A binder to this site on UPF0297 protein CHY_0540, from Carboxydothermus hydrogenoformans, has to satisfy two kinds of chemistry at once: lysines and arginines lie among tyrosines and leucines, so covering nonpolar surface risks burying charge. The binder here is an antibody Fv. All structures and binding effects below are computed predictions, not measurements.

Target: MGEDMEKTMRFGFDKEKNTKHKALLLTIYEALQEKGYNPINQLVGYLLSGDPAYITSHKNARNLIRKIERDELLEELLKVYLERE

Starting Fv: VH: EVQLVESGGGLVQPGGSLRLSCAASGFTIDDSEMNWVRQAPGKGLEWVGEIENNPLDGTTHYAESVKGRFTISRDDSKNSLYLQMNSLKTEDTAVYYCARWDIEIDESGDDVEYLDPWGQGTTVTVSS VL: DIVMTQTPLSLSVTPGQPASISCKSSQSVQDIFGVSFLNWVLQKPGQSPQRLIYEVSNRDSGVPDRFSGSGSGTDFTLKISRVEAEDVGVYYCMQDWAGFTFGQGTKLEIK

Folding the sequences together gives this model.
Amino acid sequence: MGEDMEKTMRFGFDKEKNTKHKALLLTIYEALQEKGYNPINQLVGYLLSGDPAYITSHKNARNLIRKIERDELLEELLKVYLERE
Amino acid sequence: EVQLVESGGGLVQPGGSLRLSCAASGFTIDDSEMNWVRQAPGKGLEWVGEIENNPLDGTTHYAESVKGRFTISRDDSKNSLYLQMNSLKTEDTAVYYCARWDIEIDESGDDVEYLDPWGQGTTVTVSS
Amino acid sequence: DIVMTQTPLSLSVTPGQPASISCKSSQSVQDIFGVSFLNWVLQKPGQSPQRLIYEVSNRDSGVPDRFSGSGSGTDFTLKISRVEAEDVGVYYCMQDWAGFTFGQGTKLEIK
């Protein structure tokens, strides 16, 4: 009961956080695309370097990416990829 | 102190070319997104175009009225921004300003991006 | 492109009286959090433009309390509660959501 409840609550937190980060990432993705960048290339550049200059200022996207802790985002992406089954 | 100084304006005939310069001091120009804005005599402000900073591949964008005729570039070694104007029209007569897109912390502690500083402008007159 | 339309284009005001300027955007300038990227810029005679208000209603540093901004959706308003002689110039609304576009400007004069 306790361990199953704790896993369920942690999954609930991760899902809610994934939803918030996903909305921000989709906004940033679309802004990058509208400015003619390859959005995945730019996001990978940001994730590897921590340099927000990879992210366009268009539609406030550069400020939006600054609101996401990079290590938290990477952790979330790995969890989603590895735990989606 | 952060400053921008435009130069290179002058009188040119329709169909001619002119290159404007914008010298930056107090900051490194390649760390910032730079813009050109113009103001025709007795008219309002009109955005001309931008060059984004980006470690991989910065993009340029232009107002429809100048697309294909104007080119924005920068020279990091001279800390300068340029506007190459080709196929000039009488409608291009204006004072041309360069402006930095910058981030600042407001009184509430939030990050806000805006155009500052602006240069004092350089005048381009396109006339027969 | 996002077109910004200002009214009126010219305004003559008796000192001490209020002034109001309207600005309409051709499409939304609002992000997913409901923040609208609408600014008011003043160009005083012989000077470069300077920002007064950002994100609809936030006054820039040093801007007097008599200036206030409001609006939502695509309709925005700048109000000056009591016009002073130093307020003369051309007022622009400007969006910085998608590129930069300016309204036509409103010239404020003292009667």

Numbering is sequential along each chain. Binder residues are marked heavy or light, and all others belong to the target.

Carrying heavy T59I/D111F, the modelled complex appears more stable than the start. Heavy I59 keeps the threonine's packing against Y37 but gives up its hydrogen bonds. Heavy D111 only grazes N63 and R66, whereas the phenylalanine lies against P52, R62, N63 and R66, with a backbone hydrogen bond to N63. Salt bridges also form from heavy D110 to K67 and heavy E113 to R62. A better seated CDR-H3 may explain the gain, though neither replacement is isolated. This mutant becomes the working design.

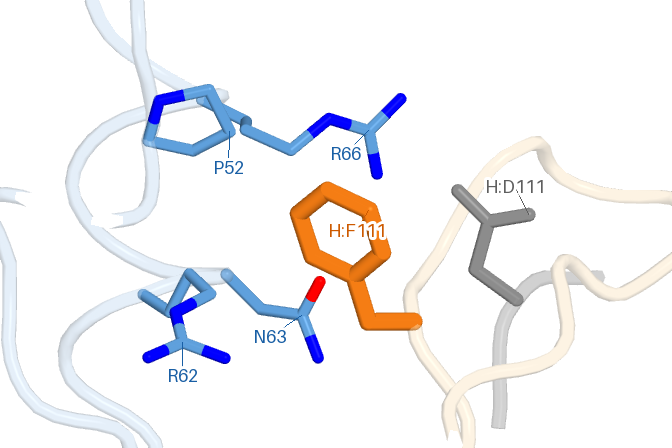
Heavy D111F by target P52, R62, N63 and R66, with the old binder laid onto the new pose, the old side chain gray, the new one orange and target residues blue. These views use one predicted model apiece and draw its polar contacts as dashes; a bond that most other predictions lack is treated as absent in the text.

Were the binder to take on heavy G109D/light A98F, the predicted result would be a large loss of binding. Light F98 reaches H58 as well as K59, but heavy D109 loses the glycine's backbone hydrogen bond to R66, and heavy F111 leaves P52 and R62. The loop may need glycine's flexibility, or the new ring may shift the fit. Neither is kept.

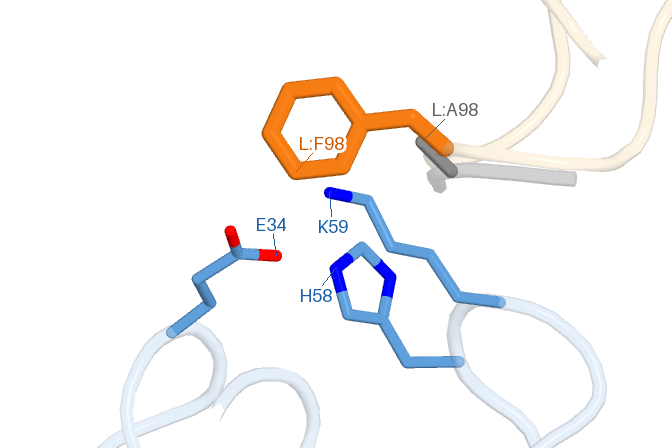
Light A98F near target E34, H58 and K59.

The sequence containing heavy P55A/I59T and light F37L/W97Y is predicted to bind more tightly. Heavy A55 still meets A53 and Y54 and adds a backbone hydrogen bond to Q42, plausibly because alanine has the amide hydrogen that proline lacks. Heavy T59, light L37 and light Y97 retain their predecessors' contacts with Y37, N60 and K59, respectively, and heavy L56 gains Y37. All four replacements enter the working design and share the credit.

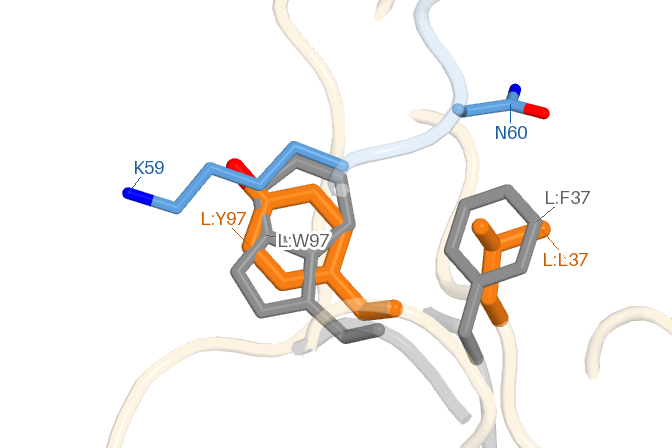
Light W97Y/F37L beside target K59 and N60.

With heavy E113D/light Y97W, the computed complex appears about as stable as the working design. The shorter acid still pairs with R62, and either ring rests on K59 with the same backbone-to-backbone hydrogen bond. The working design stands.

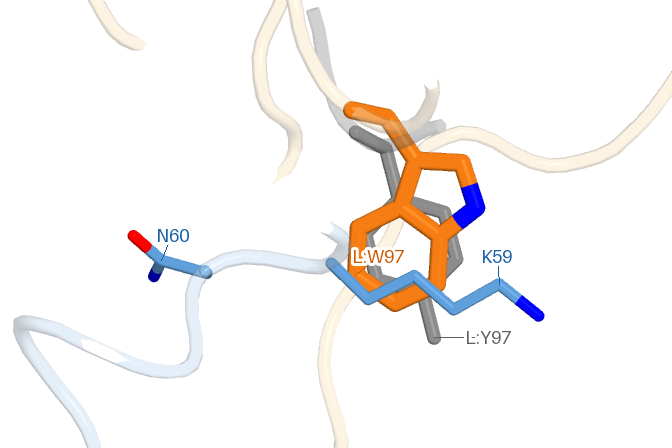
Light Y97W beside target K59 and N60.

Adopting heavy A55F/W101Y/F111D and light D31E would leave predicted binding about the same. Heavy F55 adds contact with D51, and heavy Y101 stays on S57. Heavy D111 trades broad packing for a salt bridge to R66, while light E31 touches N60 without the former hydrogen bond. Gains and losses may cancel, and the mutant is set aside.

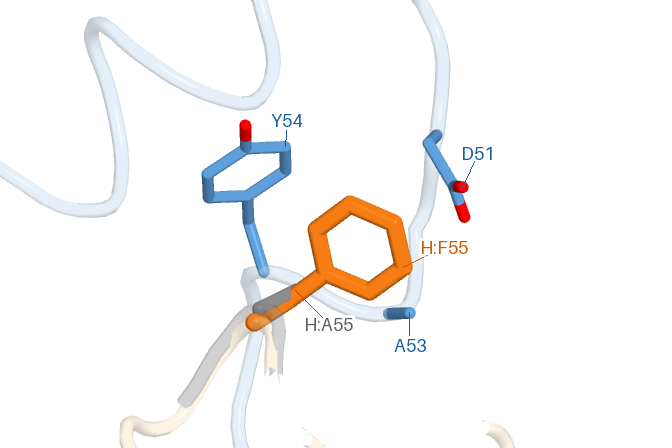
Heavy A55F against target D51, A53 and Y54.

The mutant containing heavy L56K and light L37F/Y97F/A98D is expected to bind far more loosely. Heavy L56 nestles among Y37, Q42, Y54 and I55. Lysine keeps the two tyrosines but loses Q42 and I55 and brings a positive charge close to R62. Repulsion is a plausible cause, although the light replacements, which preserve contact with N60 and K59 and add packing on H58, may contribute. None is retained.

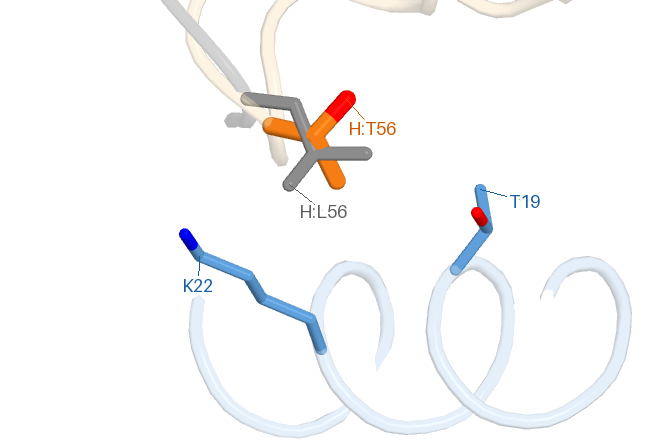
Heavy L56K among target Y37, Q42, Y54, I55 and R62.

Carrying heavy L56T/light Y97E, the modelled complex appears far less stable than the working design. Its pose is too uncertain for contacts to explain why. Both replacements remove sizeable packing groups, the leucine from the Y37 and Y54 patch and the ring from K59, and either could matter. The mutant is dropped.

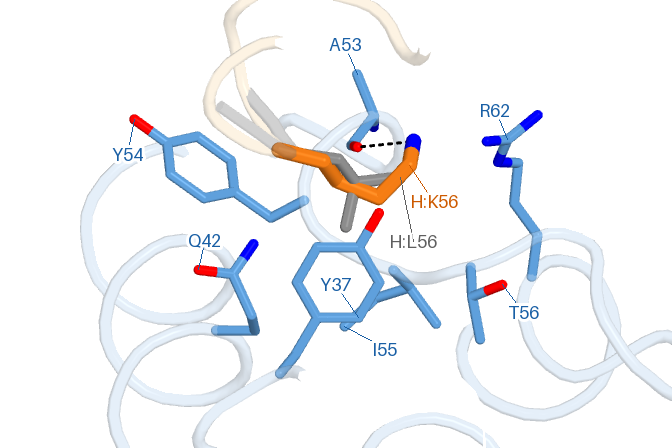
Heavy L56T with target T19 and K22, the old binder laid onto the new pose.

Were the binder to acquire heavy F111Y/light L37H, a loss of binding would be expected. Light H37 touches N60 as the leucine does. Heavy Y111 keeps only R66 of the phenylalanine's four partners, and the bridge from heavy D110 to K67 disappears. Both side chains become more polar, and the cost cannot be assigned to one. The working design is unchanged.

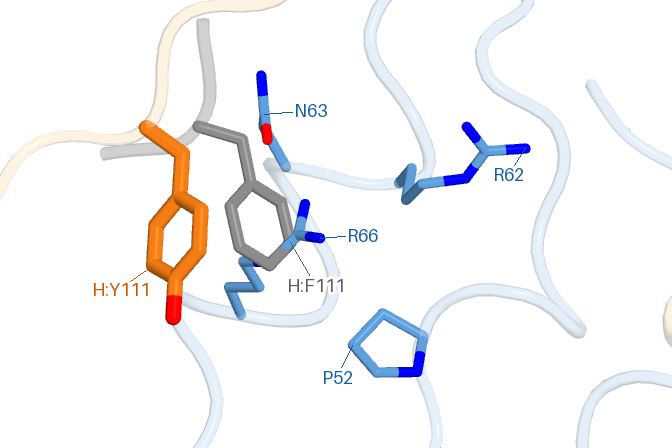
Heavy F111Y near target P52, R62, N63 and R66.

The sequence containing heavy W101Y/I103L is predicted to bind slightly more tightly. Heavy Y101 replaces tryptophan against S57, while heavy L103 gives up R62 and only brushes R66. Hydrogen bonds appear from heavy E33 to S57 and heavy N53 to the A53 backbone, as CDR-H3 loses contacts with P52, R66 and K67. This exchange does not clearly explain the small gain. Both replacements join the working design.

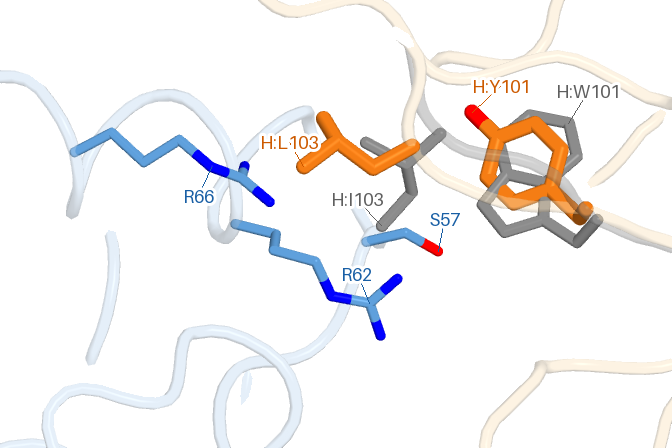
Heavy W101Y/I103L with target S57, R62 and R66.

With heavy F111D alone, the computed complex appears about as stable as the working design. The ring by now rests only on R66, and aspartate keeps that contact while adding a salt bridge. An aromatic group therefore seems dispensable in this background, though phenylalanine stays.

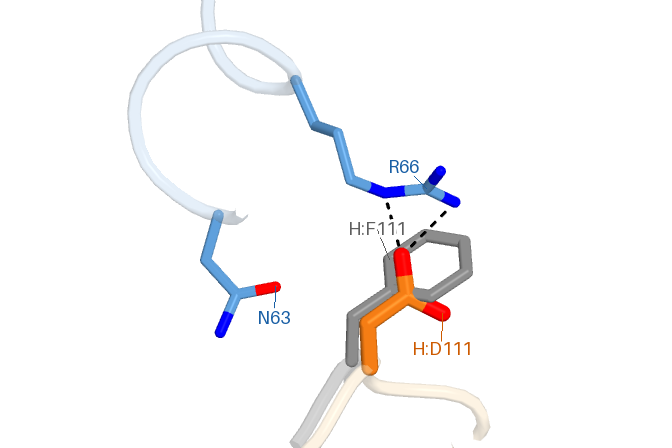
Heavy F111D beside target N63 and R66.

Taking on heavy E33H/T59I would weaken predicted binding. Heavy H33 loses the glutamate's hydrogen bond to S57 and scarcely reaches S57 or R62. Heavy I59 meets Y37 as threonine does, and it also appears in an earlier improved mutant, so suspicion falls on removing the acid from this basic region. Neither is carried forward.

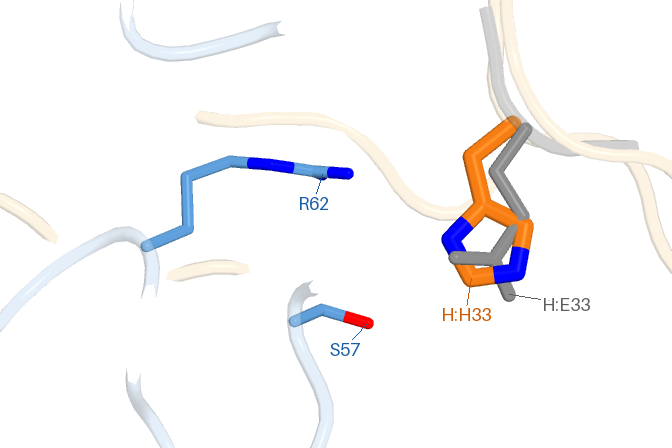
Heavy E33H near target S57 and R62.

The mutant containing light F33W is expected to bind slightly more tightly. Phenylalanine touches L24, L64 and K67, while tryptophan keeps L24 and K67, and nearby light D31 gains packing on N60. The broader indole may cover these side chains better, although the contacts alone do not show it. This becomes the working design.

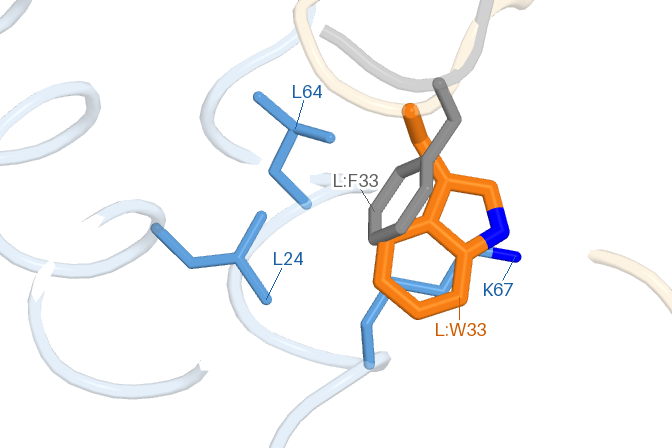
Light F33W with target L24, L64 and K67.

Carrying light W33Q, the modelled complex appears about as stable as the working design. Glutamine stays on L24 and exchanges K67 for L64. Reaching L24 with a polar-tipped side chain apparently serves too, which argues against ring size as the whole explanation. Tryptophan remains.

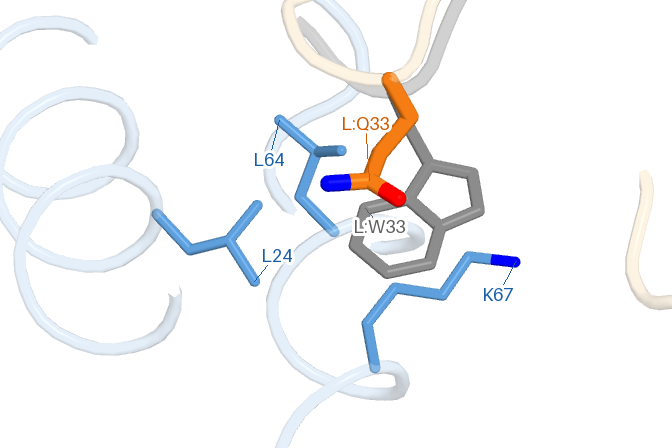
Light W33Q with target L24, L64 and K67.

Were the binder to take on heavy V112S, predicted binding would hardly change. Valine only skims N63 and serine finds no lasting partner, suggesting a peripheral position. Valine is kept.

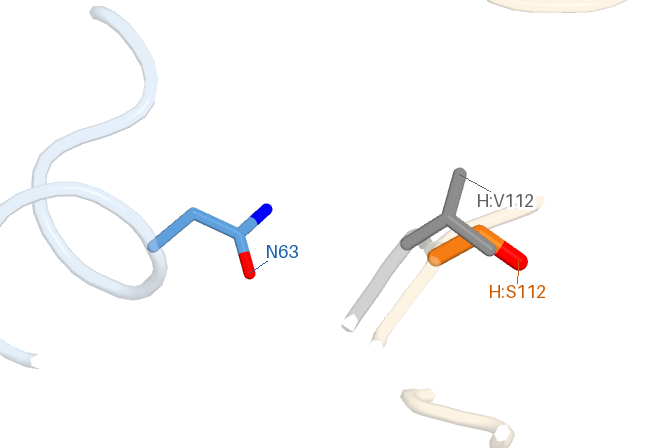
Heavy V112S near target N63.

The sequence containing light D31S is predicted to bind about as tightly. Serine still touches N60 but loses the aspartate's hydrogen bond there and its contact with L64. New salt bridges from heavy E33 and heavy E52 to R62 may compensate. The replacement is not adopted.

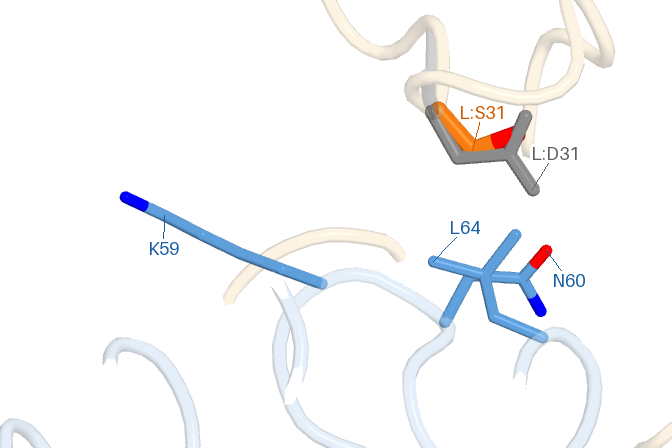
Light D31S near target K59, N60 and L64.

The best design overall carries heavy P55A/W101Y/I103L/D111F and light F33W/F37L/W97Y. It is predicted to bind far better than the start, with moderate confidence in the modelled interface.

Final Fv: VH: EVQLVESGGGLVQPGGSLRLSCAASGFTIDDSEMNWVRQAPGKGLEWVGEIENNALDGTTHYAESVKGRFTISRDDSKNSLYLQMNSLKTEDTAVYYCARYDLEIDESGDFVEYLDPWGQGTTVTVSS VL: DIVMTQTPLSLSVTPGQPASISCKSSQSVQDIWGVSLLNWVLQKPGQSPQRLIYEVSNRDSGVPDRFSGSGSGTDFTLKISRVEAEDVGVYYCMQDYAGFTFGQGTKLEIK

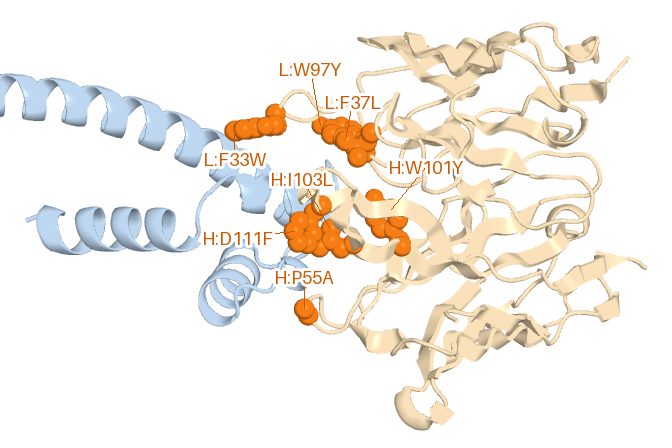
The whole final complex, with the target pale blue, the binder pale orange and side chains that differ from the start as orange spheres.

The predictions favor nonpolar packing flanked by acids that meet the target's positive charges. Heavy L56 suits the patch around Y37 and Y54, with heavy A55 offering its backbone to Q42. Heavy E50 pairs with K35, either acid at heavy 113 pairs with R62, and heavy E33 hydrogen-bonds to S57. An aromatic residue at light 97 suits K59. There is latitude at light 33, where tryptophan or glutamine covers L24, and at heavy 111, where phenylalanine or aspartate engages R66.

The predictions disfavor lysine or threonine at heavy 56, histidine at heavy 33, aspartate at heavy 109, glutamate at light 97, larger residues at light 98, and heavy F111Y/light L37H. Each of these warnings comes from a mutant with several replacements, so the individual causes remain inferences.